Mutating a minibinder against a glutathione S-transferase

The target was glutathione S-transferase from Oceanospirillales.

Target sequence: MKLYSARRAPSPRRTLMLLAEKDLQLDIIYLDLADGENLRPPFIQHNPMAKVPLLQLDDGSYLSEAAVINRYLDEYSGSPLLTGVDAASRARIDMWDRRVEFGFMLPVAHCFQHTSGYFADRMTPVPAYGEVAGQQARDFLAILQQQLQHHEYVAGDAFSVADITAVCALDFARVVKIKAGEEHPAIHAWYQRMQQRPSYSVEY

Starting binder: MRRSRAARLRLLAALKAFLEDFADDDDLPPEFAELLAIANNLDDDDEDTFDIMRNILDQFLDWLLSDDRRRRR

Structure prediction before any mutation:
């Protein structure tokens, strides 16, 4: 199996952290996103969404979406499972993983894309939308704070892929000056625990 | 055009804003003053300027997202 990634990209980091947590090693191919390698053949032929991460399976087929790839790799490598062990835990972890991805990580990415000009050679930034997305991301921090006041981890009492998504998104949020403040002490305590995991320091 | 003058001006403004917000930080990388000086002297009429500005922003983002910087408050 081969993983297509890009340097400093937050979504592939989700998969790199999972690999480290599972002690699973794959060949990693780094794309040059600045040069637009993701927008050209052969890559665009394997993922029409033009995004990383992308996993090539042993049969030569492809899976995209970090959440999908992480579920596949979690089940592939076996215990300890980070995507849940039964219907209830799988649903709860997936619910929080999607809440964080759609409610925080994606708004952060939109804020960056639309306010920074980094991708202005391949899209048209809309700064007012970027500001709206940034505010949606900041508002989500209260939801995350409330959850972590009552639970040790994002999806409950065990470490899961939802924590991986949240820590990757929080680190990336720095590029648009979005971070937990003094009103978010549970986020800070949880973030320090995430930083103590060896997977947090995986090179990406 | 994706590399239009408007795109170059937007990227330049974002680059300067990122660098200025960190100008008084005590643990800046040694090359920070050089990156800021380059950003302040770029010619926004040159199409190559977009790629130069993006490379500078990449270096700053690499610093901002480094393991050492992420562990700081």

All structures and binding changes described here were predicted by a computational model, and none was measured.

The first candidate was R54F. In the starting binder, which served as the reference, R54 on the third helix formed a salt bridge with the target's D121, hydrogen bonded to the backbone of A34 and Y118, and lay against Y118. In the R54F variant, predicted recognition of the target was poorer. The model could not place this binder reliably, but phenylalanine has neither the charge nor the hydrogen bond donors of arginine, which probably explains the loss.

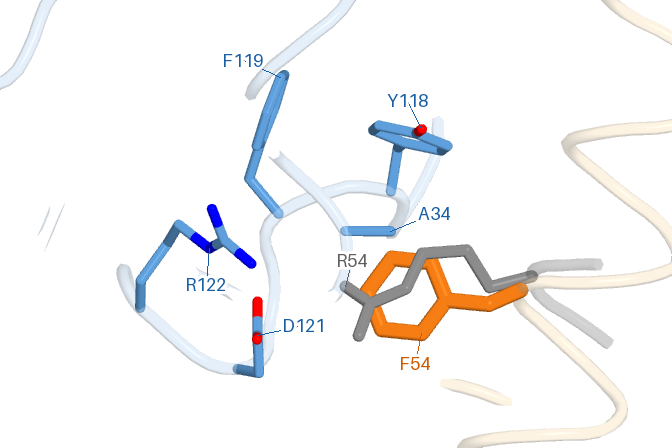
R54F near the target's A34, Y118, D121 and R122, with the old side chain in gray, the new one in orange and target residues in blue. Each close-up shows one of several predicted models, with close polar atoms joined by dashes; the text follows the consensus of the predictions, so the two can differ.

Next came D21E/R54F, pairing the same mutation with a longer acid on the first helix, where D21 had rested against the target's K177. The prediction was that the pair greatly weakened binding. Again no trustworthy pose emerged. The drop exceeded that for R54F alone, suggesting that D21E added a cost in this setting.

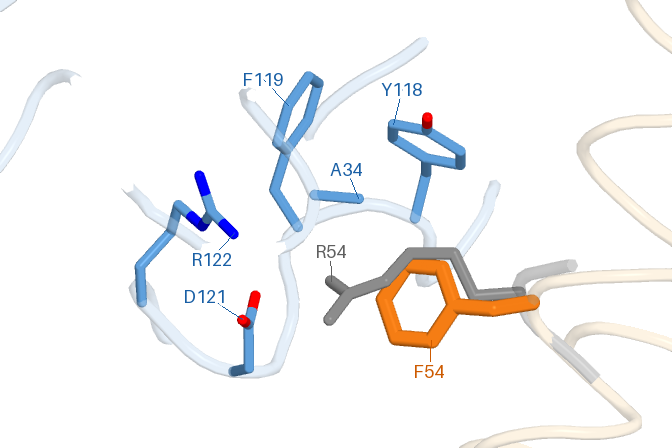
R54F from the double mutant, with the target's A34, Y118, D121 and R122.

L65R replaced a leucine on the third helix that touched the target's V175. Compared with the reference, its modelled binding was much weaker. The pose was too uncertain to read, though a long, charged side chain is plausibly a poor partner for a nonpolar valine.

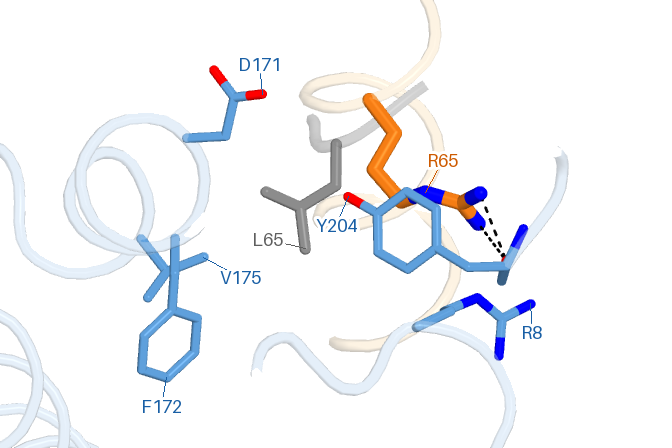
L65R with the target's R8, F172 and V175.

L11S shortened a residue on the first helix that leaned on the target's G117. Against the reference, this variant won on predicted affinity. The serine only grazed A120, but the binder's L15 took over the contact with G117, F18 reached the target's F112, and D58 settled against R8, while L61 lost its contact with Y118. Removing bulk may have let the helix seat itself differently. L11S became the reference.

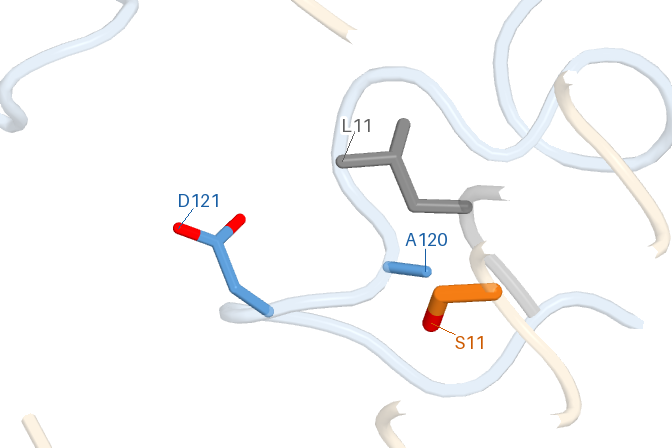
L11S near the target's A120 and D121, with the old binder overlaid on the new pose.

F18I/F50Y changed two aromatic residues: F18 on the first helix lay against the target's F112 and S116, and F50 on the third against D121. With the reference as the baseline, the pair sharply lowered computed affinity. Y50 hydrogen bonded to the backbone of the target's G117, Y118 and A120, but I18 no longer reached F112, and the salt bridge from the binder's D21 to K177 disappeared. This candidate alone could not show which mutation was responsible.

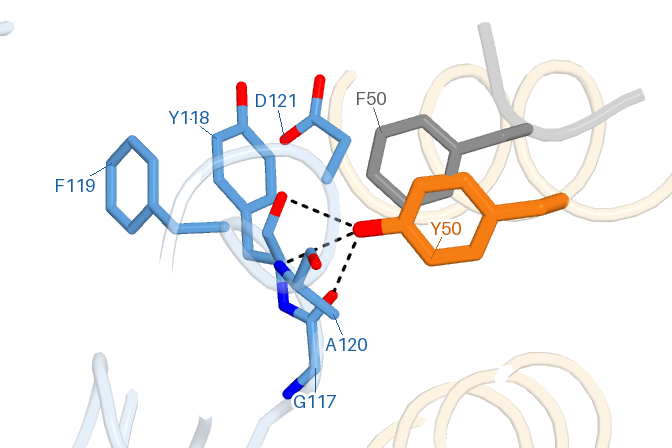
F50Y from the double mutant, beside the target's G117, Y118, A120 and D121.

F50Y was then tried alone, adding a hydroxyl to the ring beside the target's D121. In this variant, predicted recognition was poorer. The tyrosine made the same backbone hydrogen bonds, which perhaps did not repay the cost of taking polar groups out of water. Since the double mutant had fared far worse, F18I probably did harm of its own, possibly by giving up the aromatic contact with F112.

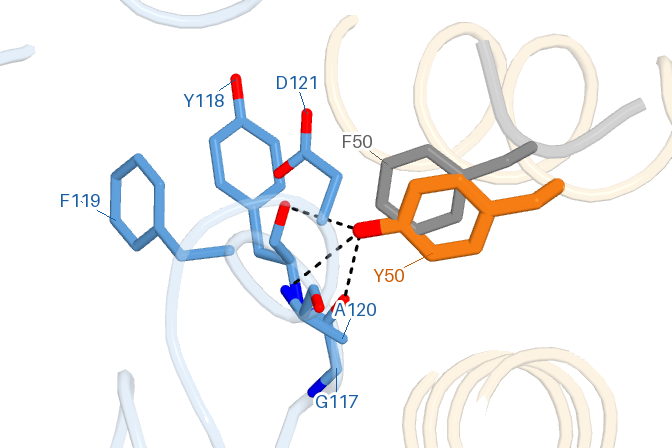
F50Y beside the target's G117, Y118, A120 and D121.

L15V/R73Q shortened the first-helix leucine covering the target's G117 and neutralized the binder's C-terminal arginine, which had no lasting contact. The expectation from the model was that the pair weakened binding. V15 merely brushed the target's S116, and Q73 hardly met R174. The binder's S11 gained a hydrogen bond to the G117 backbone, but the D21 salt bridge to K177 was lost. Valine may have been too short here, although its effect was not isolated.

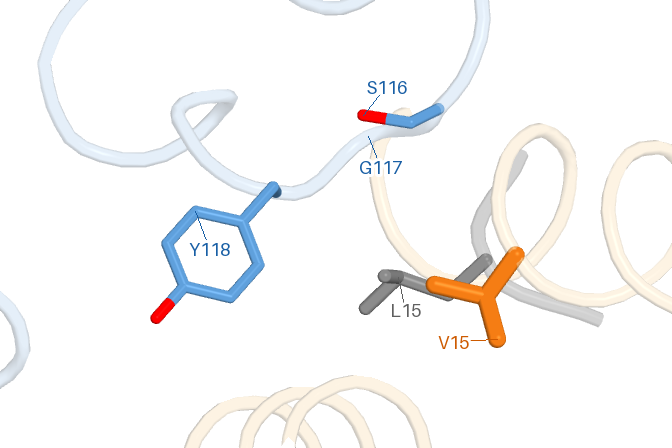
L15V near the target's S116, G117 and Y118.

N41R altered a position on the second helix that made no consistent contact with the target. Relative to the reference, modelled binding was weaker. The arginine found no partner either, yet the binder's L15 left G117 and D21 lost its salt bridge to K177. Any effect was presumably indirect, since local contacts did not explain it.

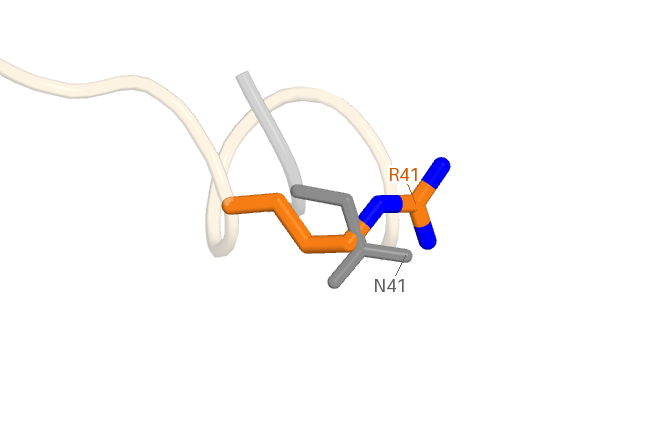
N41R, with no target residue close enough to be drawn.

D58K reversed a charge on the third helix. The aspartate had touched the target's R8 and Y118, forming a salt bridge with the former and a hydrogen bond with the latter. Against the reference, the D58K variant came out ahead on predicted affinity. K58 kept only the packing against Y118, while the backbone of the binder's D62 gained a hydrogen bond to R8 and D51 came close to the similarly charged D121. Lysine's long hydrocarbon stem may suit the tyrosine ring, but the contacts did not clearly account for the gain. D58K joined L11S in the reference.

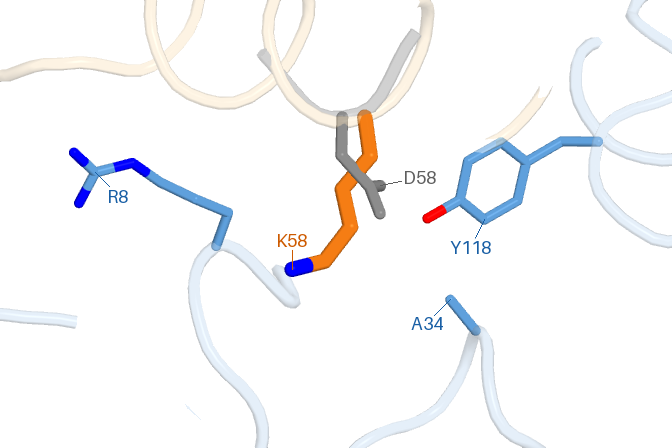
D58K with the target's R8, A34 and Y118.

L15H put a polar ring in place of the leucine on the target's G117. Taking the reference as the baseline, it lowered computed affinity. The histidine stayed against G117 and hydrogen bonded to its backbone, but the binder's D21 again lost its salt bridge to K177. Together with the valine candidate, this suggested that leucine's shape and nonpolar surface mattered more than an extra hydrogen bond.

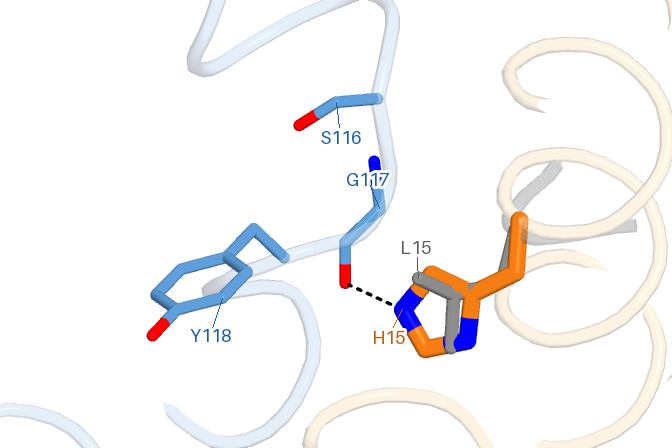
L15H near the target's S116, G117 and Y118.

F18Y/R73Q added a hydroxyl to the ring that touched the target's F112, S116 and V176, and removed a terminal positive charge that now lay near the target's R174. In this variant, predicted recognition was better. Y18 kept F112 and S116, packed against V175 and hydrogen bonded to its backbone, while Q73 lightly touched R174 and K179. The binder's L61 regained Y118, though F22 left V175. Either the new hydrogen bond or reduced repulsion could have helped, and neither mutation was tested alone. Both were carried into the reference.

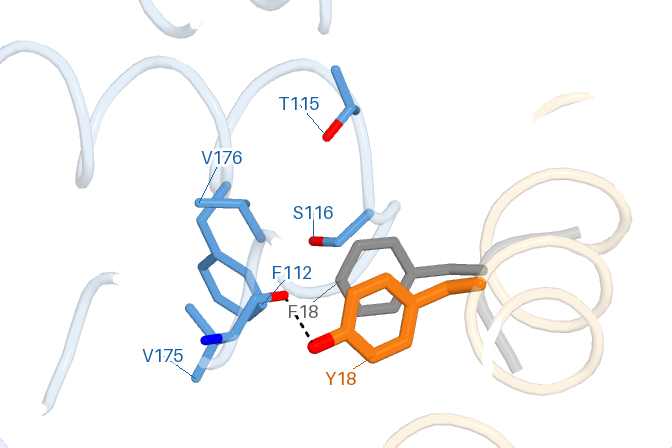
F18Y with the target's F112, S116, V175 and V176.

L64Y/R69G changed two residues whose backbones hydrogen bonded to the target's R174. L64, on the third helix, also lay against R174 and V175, while R69, on the fourth, held its charge near that of R174. The model suggested that the pair weakened binding. Y64 kept the packing, but both backbone bonds vanished, as did the salt bridge from the binder's D25 to K177. Glycine may have loosened the short fourth helix, though the tyrosine could also have been responsible.

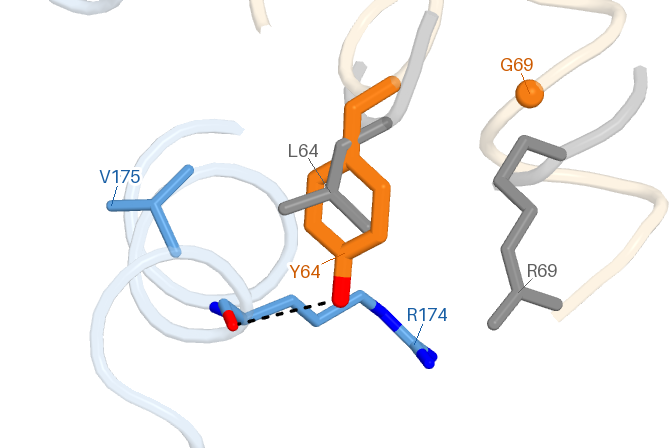
L64Y/R69G with the target's R174 and V175.

F50Y was tried on the updated reference, where F50 rested against the target's A120 and D121. Compared with that reference, modelled binding was about equivalent. Y50 again hydrogen bonded to the backbone of G117, Y118 and A120. The penalty seen earlier apparently depended on the rest of the binder, but in neither setting did these bonds bring a gain. The reference kept F50.

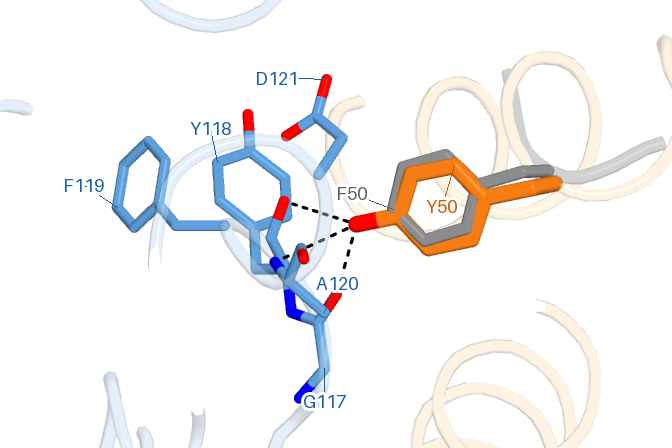
F50Y on the updated reference, beside the target's G117, Y118, A120 and D121.

L65Y enlarged a leucine that by now nestled among the target's R8, F172 and V175. Against the reference, the variant lost heavily on predicted affinity. Tyrosine touched the same residues, but the binder's L15 came away from G117 and D21 lost its salt bridge to K177. With arginine also faring badly here, the site seemed to have room for a compact nonpolar group and little tolerance for larger, more polar ones.

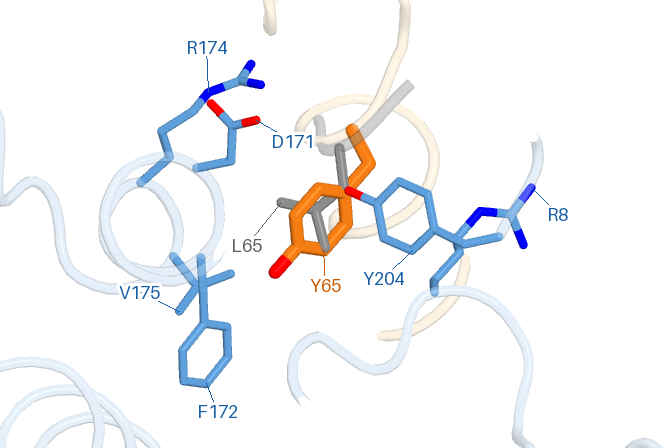
L65Y with the target's R8, F172 and V175.

L57V/L64E replaced two leucines on the third helix, L57 against the target's Y118 and L64 against R174 and V175. With the reference as the baseline, the pair left computed affinity about level. V57 still touched Y118. E64 kept its backbone hydrogen bond and traded the V175 contact for a salt bridge with R174, while the binder's R69 lost its bond to that arginine. Gains and losses may have cancelled, and neither mutation was kept.

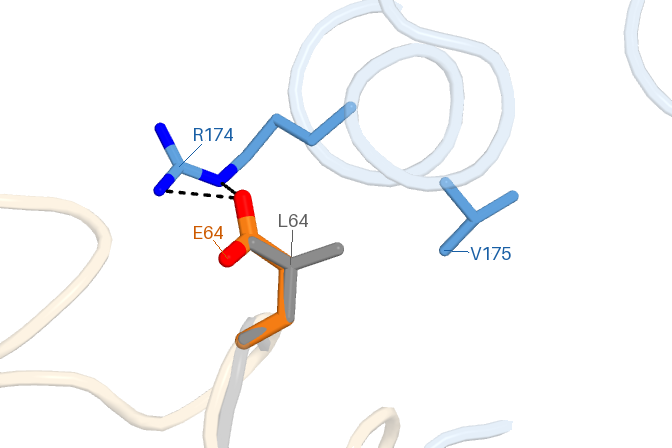
L64E with the target's R174 and V175.

R71Y replaced a fourth-helix arginine that lay along the target's Q195 and Y200 and hydrogen bonded to S201 and the Q195 backbone. In the R71Y variant, predicted recognition was far poorer. The tyrosine made no stable contact, and at the other end of the interface the binder's L15 lost G117 and Y18 lost F112 and V175. A rigid ring probably could not reproduce arginine's flexible reach and hydrogen bonding.

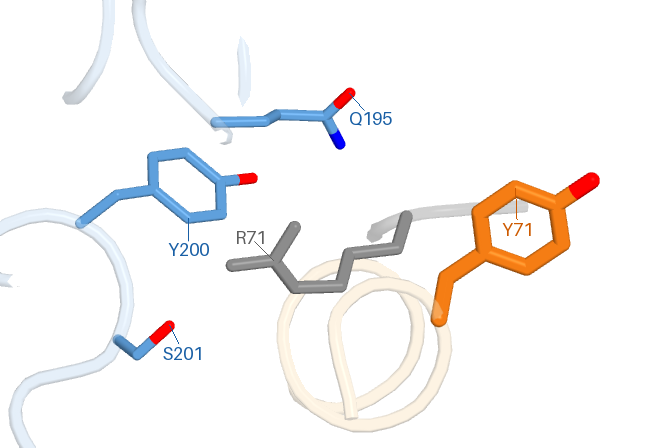
R71Y near the target's Q195, Y200 and S201.

L61W enlarged the third-helix leucine set among the target's F112, Y118 and V175. The forecast was that it greatly weakened binding. Tryptophan touched the same residues, but the binder's L15 and Y18 lost their packing against G117, F112 and V175. The bulky ring likely crowded the site and pushed the first helix off these contacts.

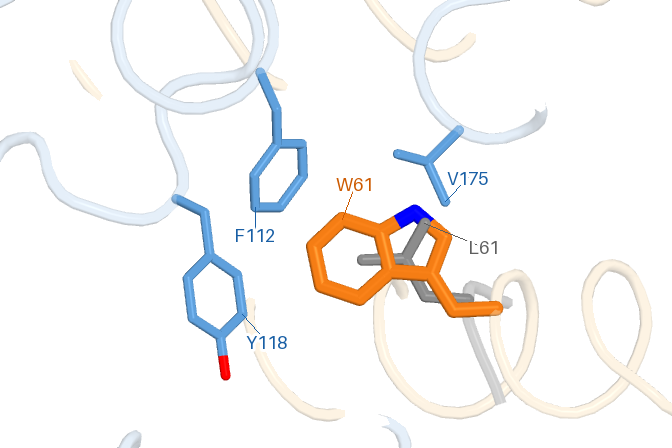
L61W with the target's F112, Y118 and V175.

R71V put a small, branched residue in place of the arginine that met the target's Q195, Y200 and S201. Set beside the reference, its modelled binding was weaker. Valine scarcely reached Q195, and the binder's D67 lost its hold on S201, as did the D62 backbone on R8. The drop was smaller than with tyrosine, but both results pointed to a need for arginine's length and hydrogen bond donors.

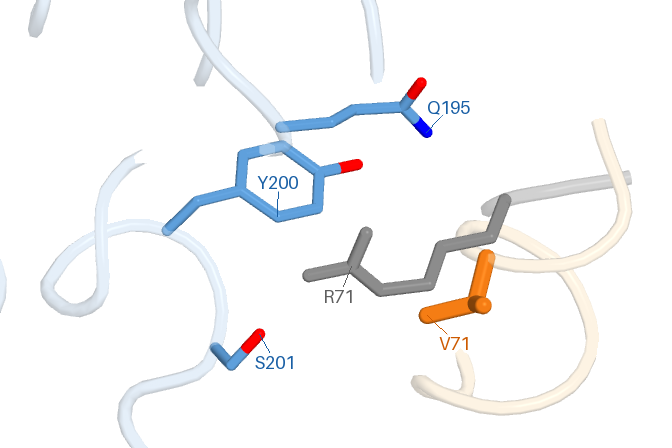
R71V near the target's Q195, Y200 and S201.

The best design overall was L11S/F18Y/D58K/R73Q. It was predicted to bind far better than the starting binder, with a confidently modelled interface.

Final binder: MRRSRAARLRSLAALKAYLEDFADDDDLPPEFAELLAIANNLDDDDEDTFDIMRNILKQFLDWLLSDDRRRRQ

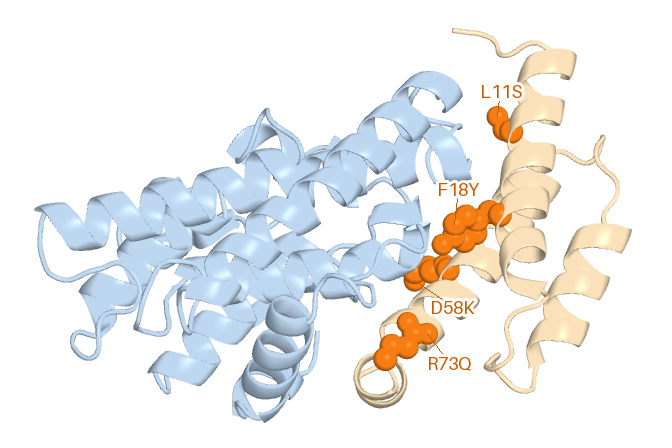
The final complex, with the target in pale blue, the binder in pale orange and the side chains that differ from the start as orange spheres.

For this target, the predictions favored a snug nonpolar center, with the binder's L61 and L65 against the target's F112, Y118, F172 and V175, and an aromatic residue at binder position 18 alongside. At the target's G117 loop they favored leucine at binder position 15 and a small serine at 11, with lysine at 58 against Y118 and no benefit from replacing F50 with tyrosine.

Around that center, they favored keeping the binder's R54 for the target's D121 and nearby backbone, and R71 for Q195, Y200 and S201. The binder's R70 paired with D171, though it was never varied, and the salt bridge from D21 to the target's K177 was missing in many poorer candidates. The changes to avoid were larger side chains at 61 and 65, loss of the arginines at 54 and 71, and probably loss of the ring at 18. An added hydrogen bond or salt bridge did not reliably raise predicted affinity, so each mutation was best judged by its effect on the whole interface.